# Minibinder mutations at the surface of a Bacteroidota endonuclease

The target is an endonuclease from Bacteroidota.

Target sequence: MGKNGYVYIVSNTHRTMFYIGVTSDLESRAYQHENGLMKGFSKKYNCVDLIYYEVFNHIEPAIAREKVLKKWKREWKERIILEMNPEMRRLNDEVFRFN

Starting binder sequence: DEEILREIDRIVEEAMRRFKEITGNTYRIERRSPEDLLGGAEDLFAKYGLYAIRITEYDKDGRQVGAPVNIFFNAEELDEALDNYLRQSLARQR

Backbone model:
């Protein structure tokens, strides 16, 4: 029933790797990352810390935004992250209360 | 265009007052332009008819509560987007 879409970035402990995703349920997706339930890149590099997200009122534009962000160089990704989260803190606990 | 932006600003100003009355915290809600949101945002906004706001919450001591949130929305759904945000903010305070 989620009307919202979310574009998000998770990272490893040392913040050297960024994984960008999109979901209609950010709390569930963050849980999956934190508990090693994802596949591929994010699991291989232990990207479990949510450090950035954007909220969309529909999933389709969120998917389009995700595709754009995946093409960005690291410097641009860092800029939007730092504007909202200067210390690149884990935001996981903040989103576990969306529901 | 400019009429829509003025209406967004009116709704945002009213929401800041209403959110404070309901929650006791202060909310700064700012309209964001495609230029503020880096490459590709202008095309995305045009294709989907999107506008953006950033919401930052502060407690009674003026300390920021959590990270700011960027919200992208169609103009006619701004009230719904704000209501969704308020519900999540209330759940976090409890």
């Amino acid at each position: 029933m989620g009307k919202n879409g979310y574009v998000y970035i998770v990272s490893n402990t040392h913040r050297t790797m960024f994984y960008i995703g999109v979901t209609s349920d950010l709390e569930s997706r963050a849980y999956q990352h934190e508990n090693g339930l994802m596949k591929g890149f994010s699991k291989k590099y232990n990207c479990v810390d949510l450090i950035y997200y954007e909220v969309f009122n529909h999933i389709e534009p969120a998917i389009a935004r995700e595709k754009v962000l995946k093409k960005w160089k690291r410097e641009w990704k860092e800029r939007i992250i730092l504007e909202m989260n200067p210390e690149m803190r884990r935001l996981n606990d903040e989103v576990f209360r969306f529901n | 265009d400019e009429e829509i932006l003025r209406e967004i600003d009116r709704i945002v100003e009213e929401a800041m007052r209403r959110f404070k009355e309901i929650t006791g915290n202060t909310y700064r809600i700012e309209r964001r332009s495609p230029e503020d949101l880096l490459g590709g945002a202008e095309d995305l906004f045009a294709k989907y008819g999107l506008y953006a706001i950033r919401i930052t919450e502060y407690d009674k001591d003026g300390r920021q509560v959590g990270a700011p949130v960027n919200i992208f929305f169609n103009a006619e759904e701004l009230d719904e987007a704000l209501d969704n945000y308020l519900r999540q903010s209330l759940a976090r305070q409890r």

All structures and binding outcomes described here are computed predictions rather than experimental measurements.

## Helix 2 and the preceding loop

The first candidate carries the binder mutations L38G and Q88L, and it ranks higher than the starting design. Gly38 gives up most of the loop's contact with target Trp72 and Arg79, and helix 3 loses its contact from position 88 to target Phe98. Binder Arg92 gains a salt bridge to target Glu94, which may compensate. This design becomes the baseline against which candidates are built and compared.

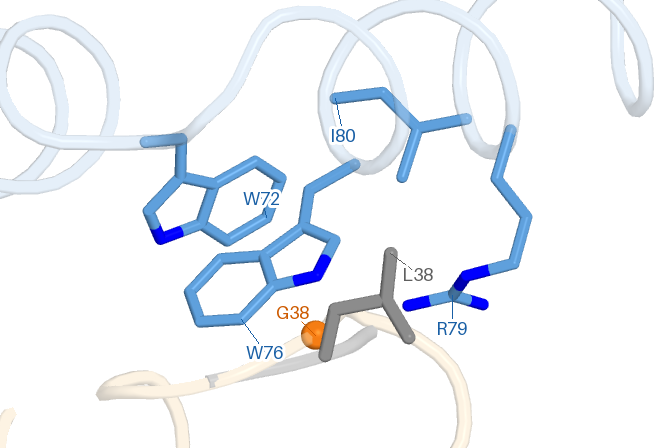
L38G near target Trp72 and Arg79, with the old side chain gray, the new one orange and target residues blue. Each close-up shows one of several predicted models, with close polar atoms joined by dashes; the discussion ignores those that don't recur across predictions.

L44F with R54Q ranks lower. In helix 2, Phe44 adds target Phe56 and Pro61 to its neighbors, but in strand 2, Gln54 reduces a salt bridge with target Glu83 to a hydrogen bond. Binder Gly39 also loses its backbone hydrogen bond to target Trp72. These polar losses may outweigh the added packing.

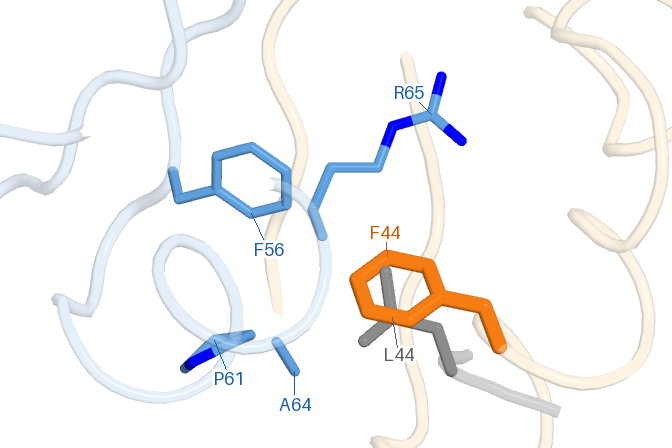
L44F beside target Phe56, Pro61, Ala64 and Arg65.

## Strand 3 and its surroundings

Together, E42K, A52I, A67V and F72P are inferior by the score. Binder Phe72, in strand 3, pairs its backbone with target Val55 and Asn57. Proline has no amide hydrogen and suits strands poorly, and the loss of that pairing is the likeliest cause. Val67 adds contacts but drops the backbone bond to target Glu94, while positions 42 and 52 make no lasting contact.

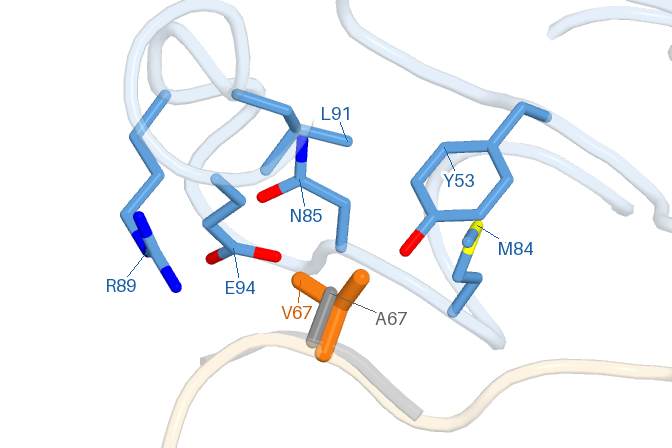
A67V among target Met84, Asn85, Leu91 and Glu94.

F72K with N84W leaves the ranking essentially unchanged, and the baseline stays. Binder Lys72 preserves the strand pairing and forms a salt bridge with target Glu54. In helix 3, Trp84 reaches target Tyr6, Val55 and Phe98, where asparagine contributed little. The new contacts bring no net gain, perhaps because the lost phenylalanine ring offsets them.

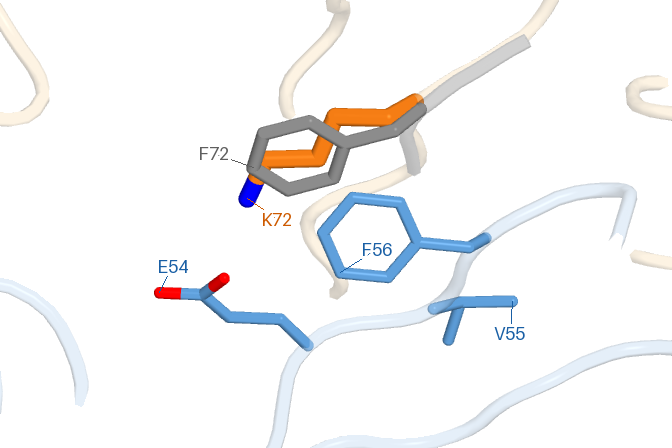
F72K next to target Glu54, Val55 and Phe56.

The combination of G38S, L44I, P68N and I71A is predicted to destabilize the complex. Ser38 remains peripheral and Ile44 adds contact with target Phe56, but binder Asn68 moves from target Met84 to Tyr53. Binder Ala71 now pairs with target Val55 and Asn57, suggesting that the strand has slipped. The backbone bonds to target Trp72 and Glu94 disappear.

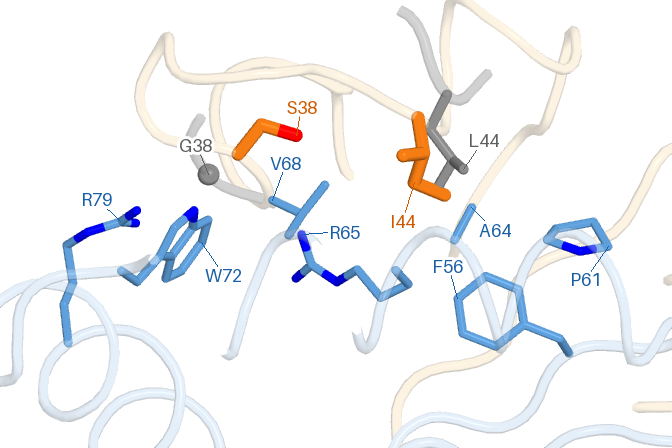
L44I and G38S, with target Phe56, Ala64, Arg65, Trp72 and Arg79.

## The interface loops and neighboring positions

A candidate with R32I, D36A, I71E and R92F ranks far lower, and its pose shifts. Removing the binder's arginines eliminates salt bridges to target Glu83 and Glu94, and Glu71 sets a charge against hydrophobic target Val55. Any of these could be costly, whereas position 36 has little contact before or after.

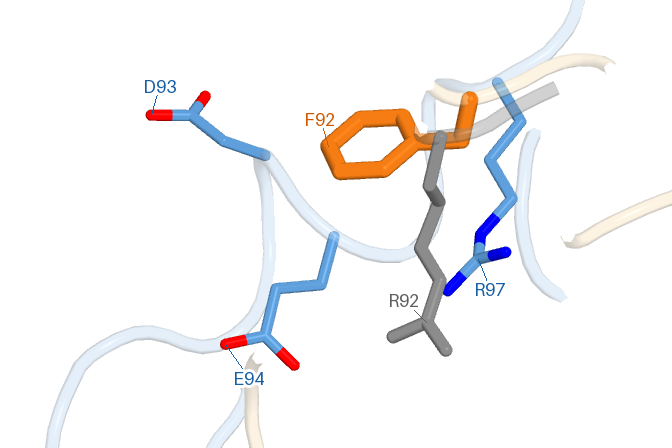
R92F near target Asp93, Glu94 and Arg97.

G40D plus A67L is far inferior by the score, although binder Asp40 gains a salt bridge to target Arg65. Leu67 reaches target Asn85 and Arg89 but loses the backbone bond to Glu94. The salt bridge from binder Arg92 and the bond from Gly39 also go, suggesting that the larger side chains displace their loops.

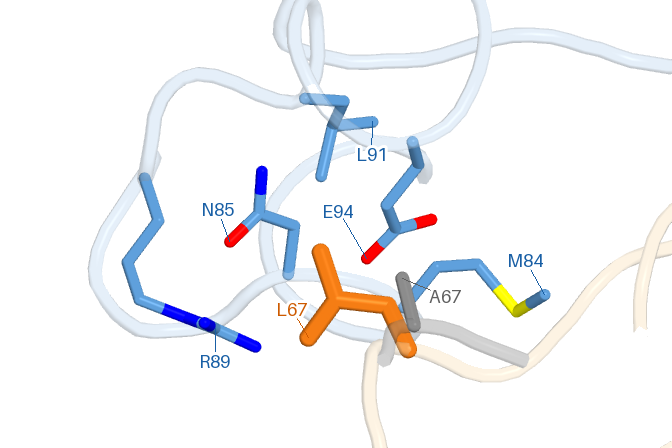
A67L among target Met84, Asn85, Arg89, Leu91 and Glu94.

With G40A and F73N, the design ranks lower. Binder Ala40 touches target Val68 and Asn73 touches target Asn57, yet the bond from binder Gly39 to target Trp72 is lost again. Both replacements of Gly40 coincide with this loss, so the loop may need a conformation that favors glycine.

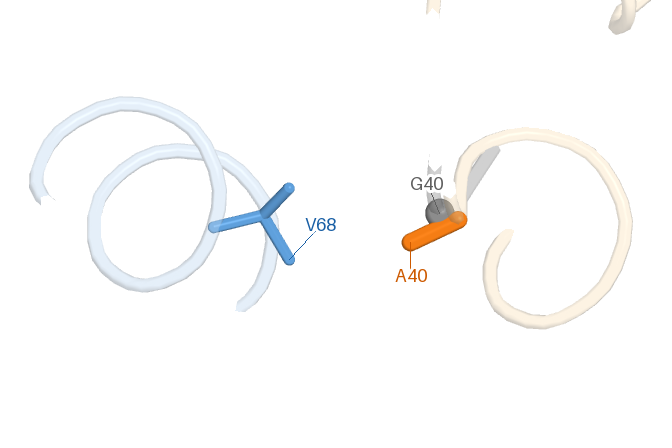
G40A beside target Val68.

G38W, A67Y, P68Y and I71F are predicted to destabilize the complex greatly. The pose shifts, with binder Trp38 lying against target Arg65 and Val68, and Tyr67 leaving target Leu91 and Glu94. Strand 3 slides by a residue, so that binder Phe71 takes the place of Phe72. So much aromatic bulk apparently cannot fit the original arrangement.

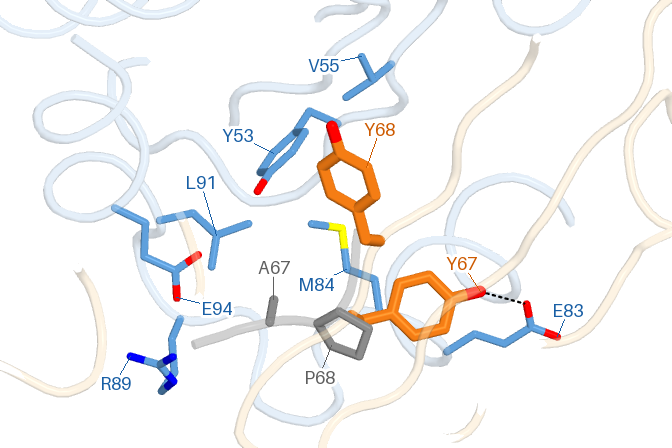
A67Y and P68Y, with target Tyr53, Val55, Met84, Leu91 and Glu94.

L37F with A67V is superior by the score and becomes the baseline. Binder Phe37 retains the backbone bond to target Arg65. Val67 adds target Met84 and Asn85 to the contact with Leu91, this time keeping the bond to Glu94. Valine may fill this site without crowding it, although its effect is not separated from that of L37F.

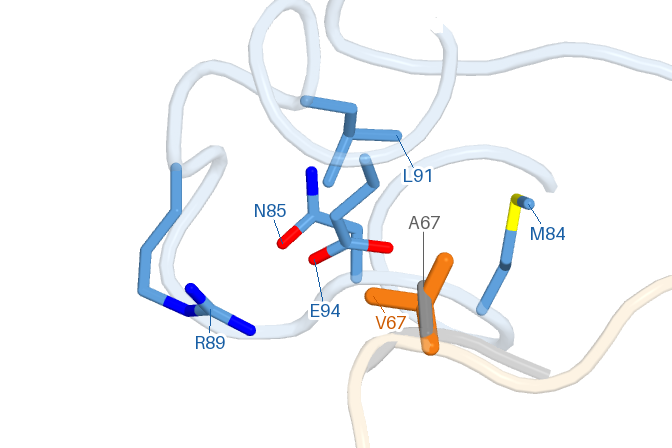
A67V against target Met84, Asn85, Leu91 and Glu94.

## Contacts around target Phe56 and Pro61

L50Q and F72I together rank about level with the baseline and are not retained. Binder Gln50, in the loop after helix 2, keeps target Pro61 but loses Phe56. Ile72 maintains both the strand pairing and contact with target Phe56. As with lysine, the backbone seems to matter more here than the aromatic ring.

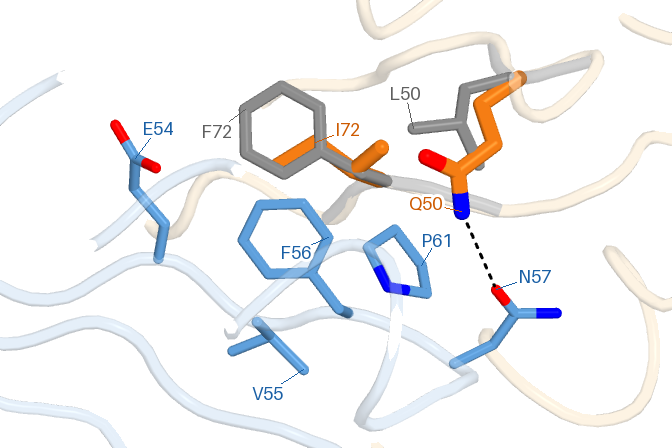
F72I and L50Q near target Glu54, Val55, Phe56, Asn57 and Pro61.

A41W with Y48I is inferior by the score. In helix 2, Trp41 gains contact with target Phe56 and Arg65, while binder Leu44 loses Arg65. Tyr48 spans target Glu60, Pro61 and Ala64, but isoleucine reaches only Pro61. The broad ring probably covers this helical surface better.

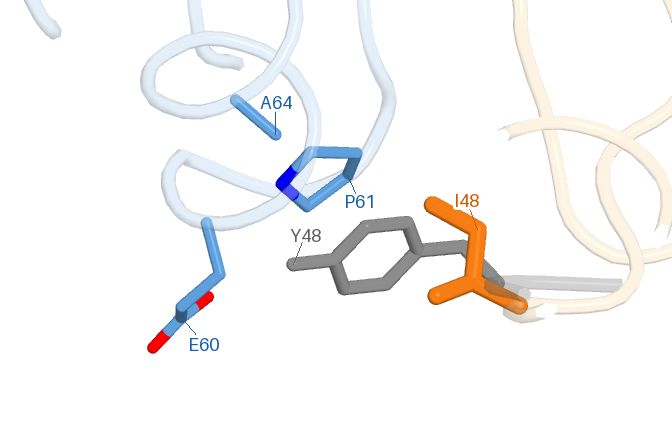
Y48I facing target Glu60, Pro61 and Ala64.

The candidate bearing V67I, F72D, E77Q and L88W ranks much lower. Binder Asp72 keeps the strand pairing but sits close to target Glu54, where like charges should repel. Ile67 loses the bond to target Glu94, and Gln77 loses the one to target His58. Contact between binder Trp88 and target Phe98 does not appear to compensate.

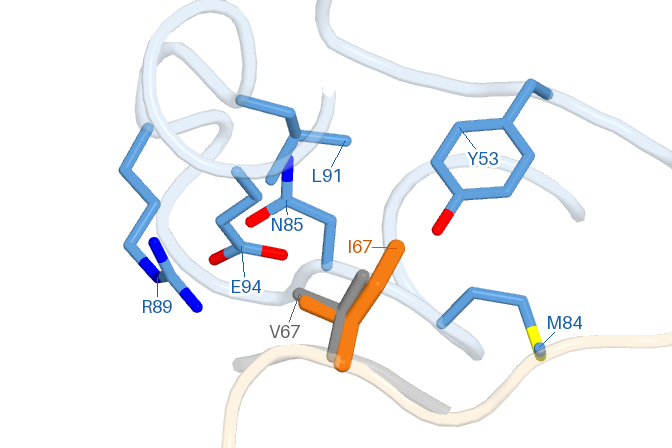
V67I among target Met84, Asn85, Leu91 and Glu94.

Y48L, G66D, V67L and N74T are predicted to destabilize the complex. Binder Leu48 reaches only target Pro61, and Leu67 again forfeits the bond to target Glu94. Asp66 forms a salt bridge with target Arg97 but also approaches the like charge of Glu94. Thr74 makes no lasting contact, and nearby binder Asp/Glu site 77 loses its hydrogen bond to target Asn57.

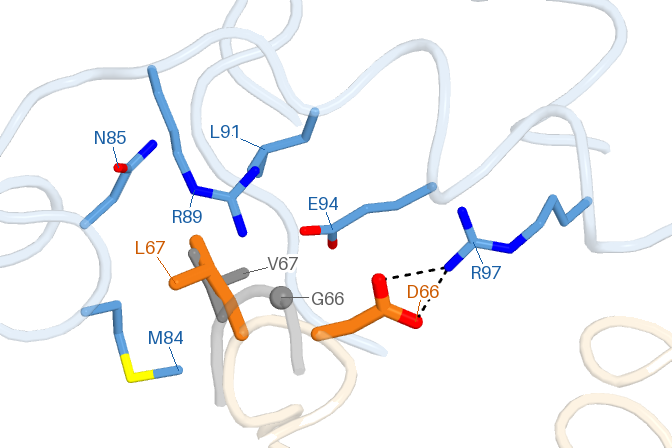
V67L and G66D, with target Met84, Arg89, Leu91, Glu94 and Arg97.

A large drop in rank follows L50K, P68F, F73E and E80Q, and the binder adopts a different pose. Phe68 lies against target Val55, Phe56 and Asn57, while the other mutated positions disengage, breaking the salt bridge to target Lys3. Every replacement of binder Pro68 so far accompanies a rearrangement, suggesting that its rigidity helps position strand 3.

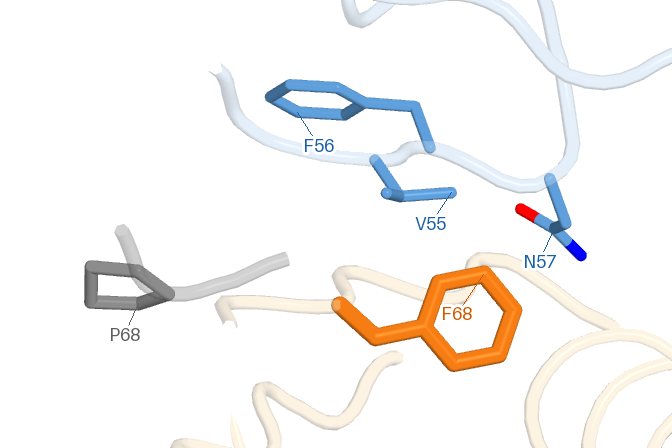
P68F near target Val55, Phe56 and Asn57, with the old binder laid onto the new pose.

## Helix 3 and the adjoining loop

N74Q with E80S scores about the same, so the baseline is unchanged. Binder Gln74 gains a hydrogen bond to target His58, while Ser80 gives up the salt bridge to target Lys3. Either the effects cancel or neither contact matters much.

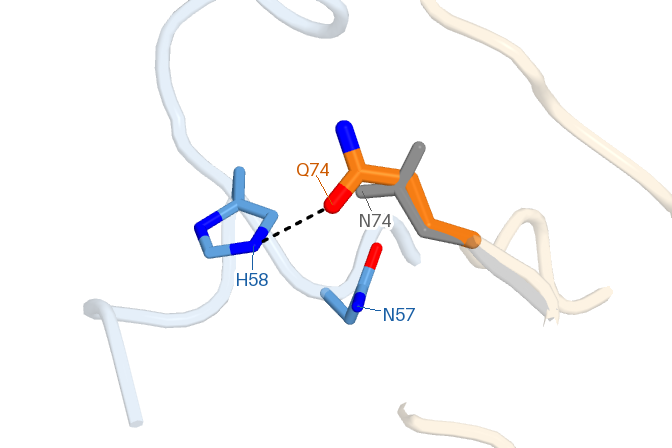
N74Q beside target Asn57 and His58.

E14A, G39P, E77D and N84W are predicted to stabilize the complex, and all enter the baseline. Binder Pro39 rests against target Trp72 and Trp76 and restores the backbone bond to Trp72, possibly by stiffening the loop. Asp77 keeps the hydrogen bonds to target Asn57 and His58, Trp84 again covers target Tyr6, Val55 and Phe98, and Ala14 lies outside the interface. No mutation can be credited alone, particularly as N84W gave no net gain alongside F72K.

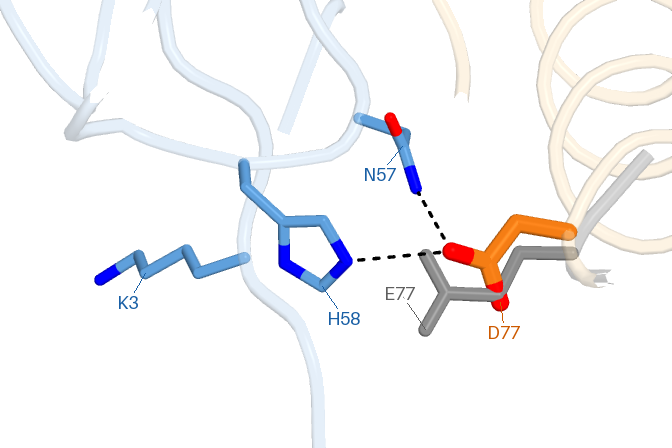
E77D near target Lys3, Asn57 and His58.

L50V with L88M makes no appreciable difference to the rank and is not kept. Binder Val50 still meets target Pro61, and Met88 still meets target Phe98, consistent with an exchange of similar hydrophobic side chains.

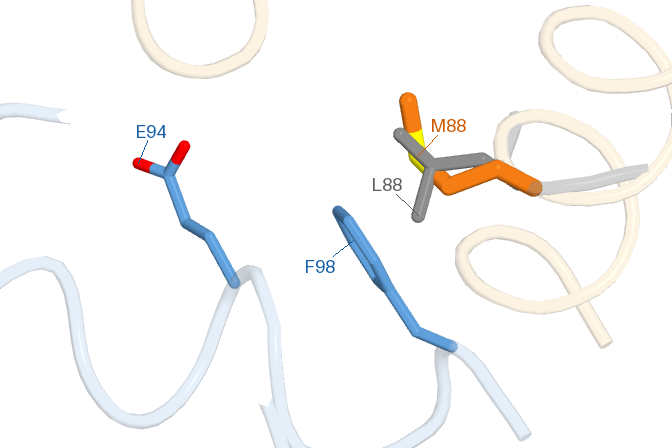
L88M near target Glu94 and Phe98.

## What the predictions favor at this interface

The best design carries E14A, L37F, L38G, G39P, A67V, E77D, N84W and Q88L. It ranks far higher than the starting design, and its interface is predicted with confidence.

Final binder sequence: DEEILREIDRIVEAAMRRFKEITGNTYRIERRSPEDFGPGAEDLFAKYGLYAIRITEYDKDGRQVGVPVNIFFNAEDLDEALDWYLRLSLARQR

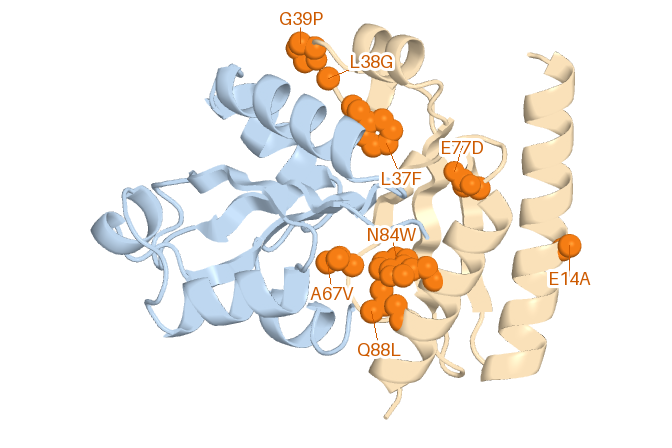
The final complex, with the target pale blue, the binder pale orange and the side chains that differ from the start as orange spheres.

The predictions favor a binder strand, residues 69–73, paired with target Val55 and Asn57. Binder position 71 suits isoleucine, and position 72 accepts phenylalanine, isoleucine or lysine. Leading into this strand, they favor Pro68 and a residue no larger than valine at 67, preserving the backbone bond to target Glu94.

Favored hydrophobic contacts place binder Pro39 against target Trp72 and Trp76, Leu44 and Tyr48 along the target helix from Glu60 to Arg65, and Trp84 and leucine or methionine at 88 against target Phe98. On the polar side, binder Arg32 and Arg54 pair with target Glu83, Arg92 pairs with target Glu94, and an acidic residue at 77 bonds to target Asn57 and His58.

The predictions argue against proline or aspartate at binder position 72, replacing Gly40 or Pro68, shrinking Tyr48 and removing the interface arginines, although all these inferences rest on combined mutations. Added side-chain contacts generally bring no benefit when they come with lost backbone hydrogen bonds or a displaced strand.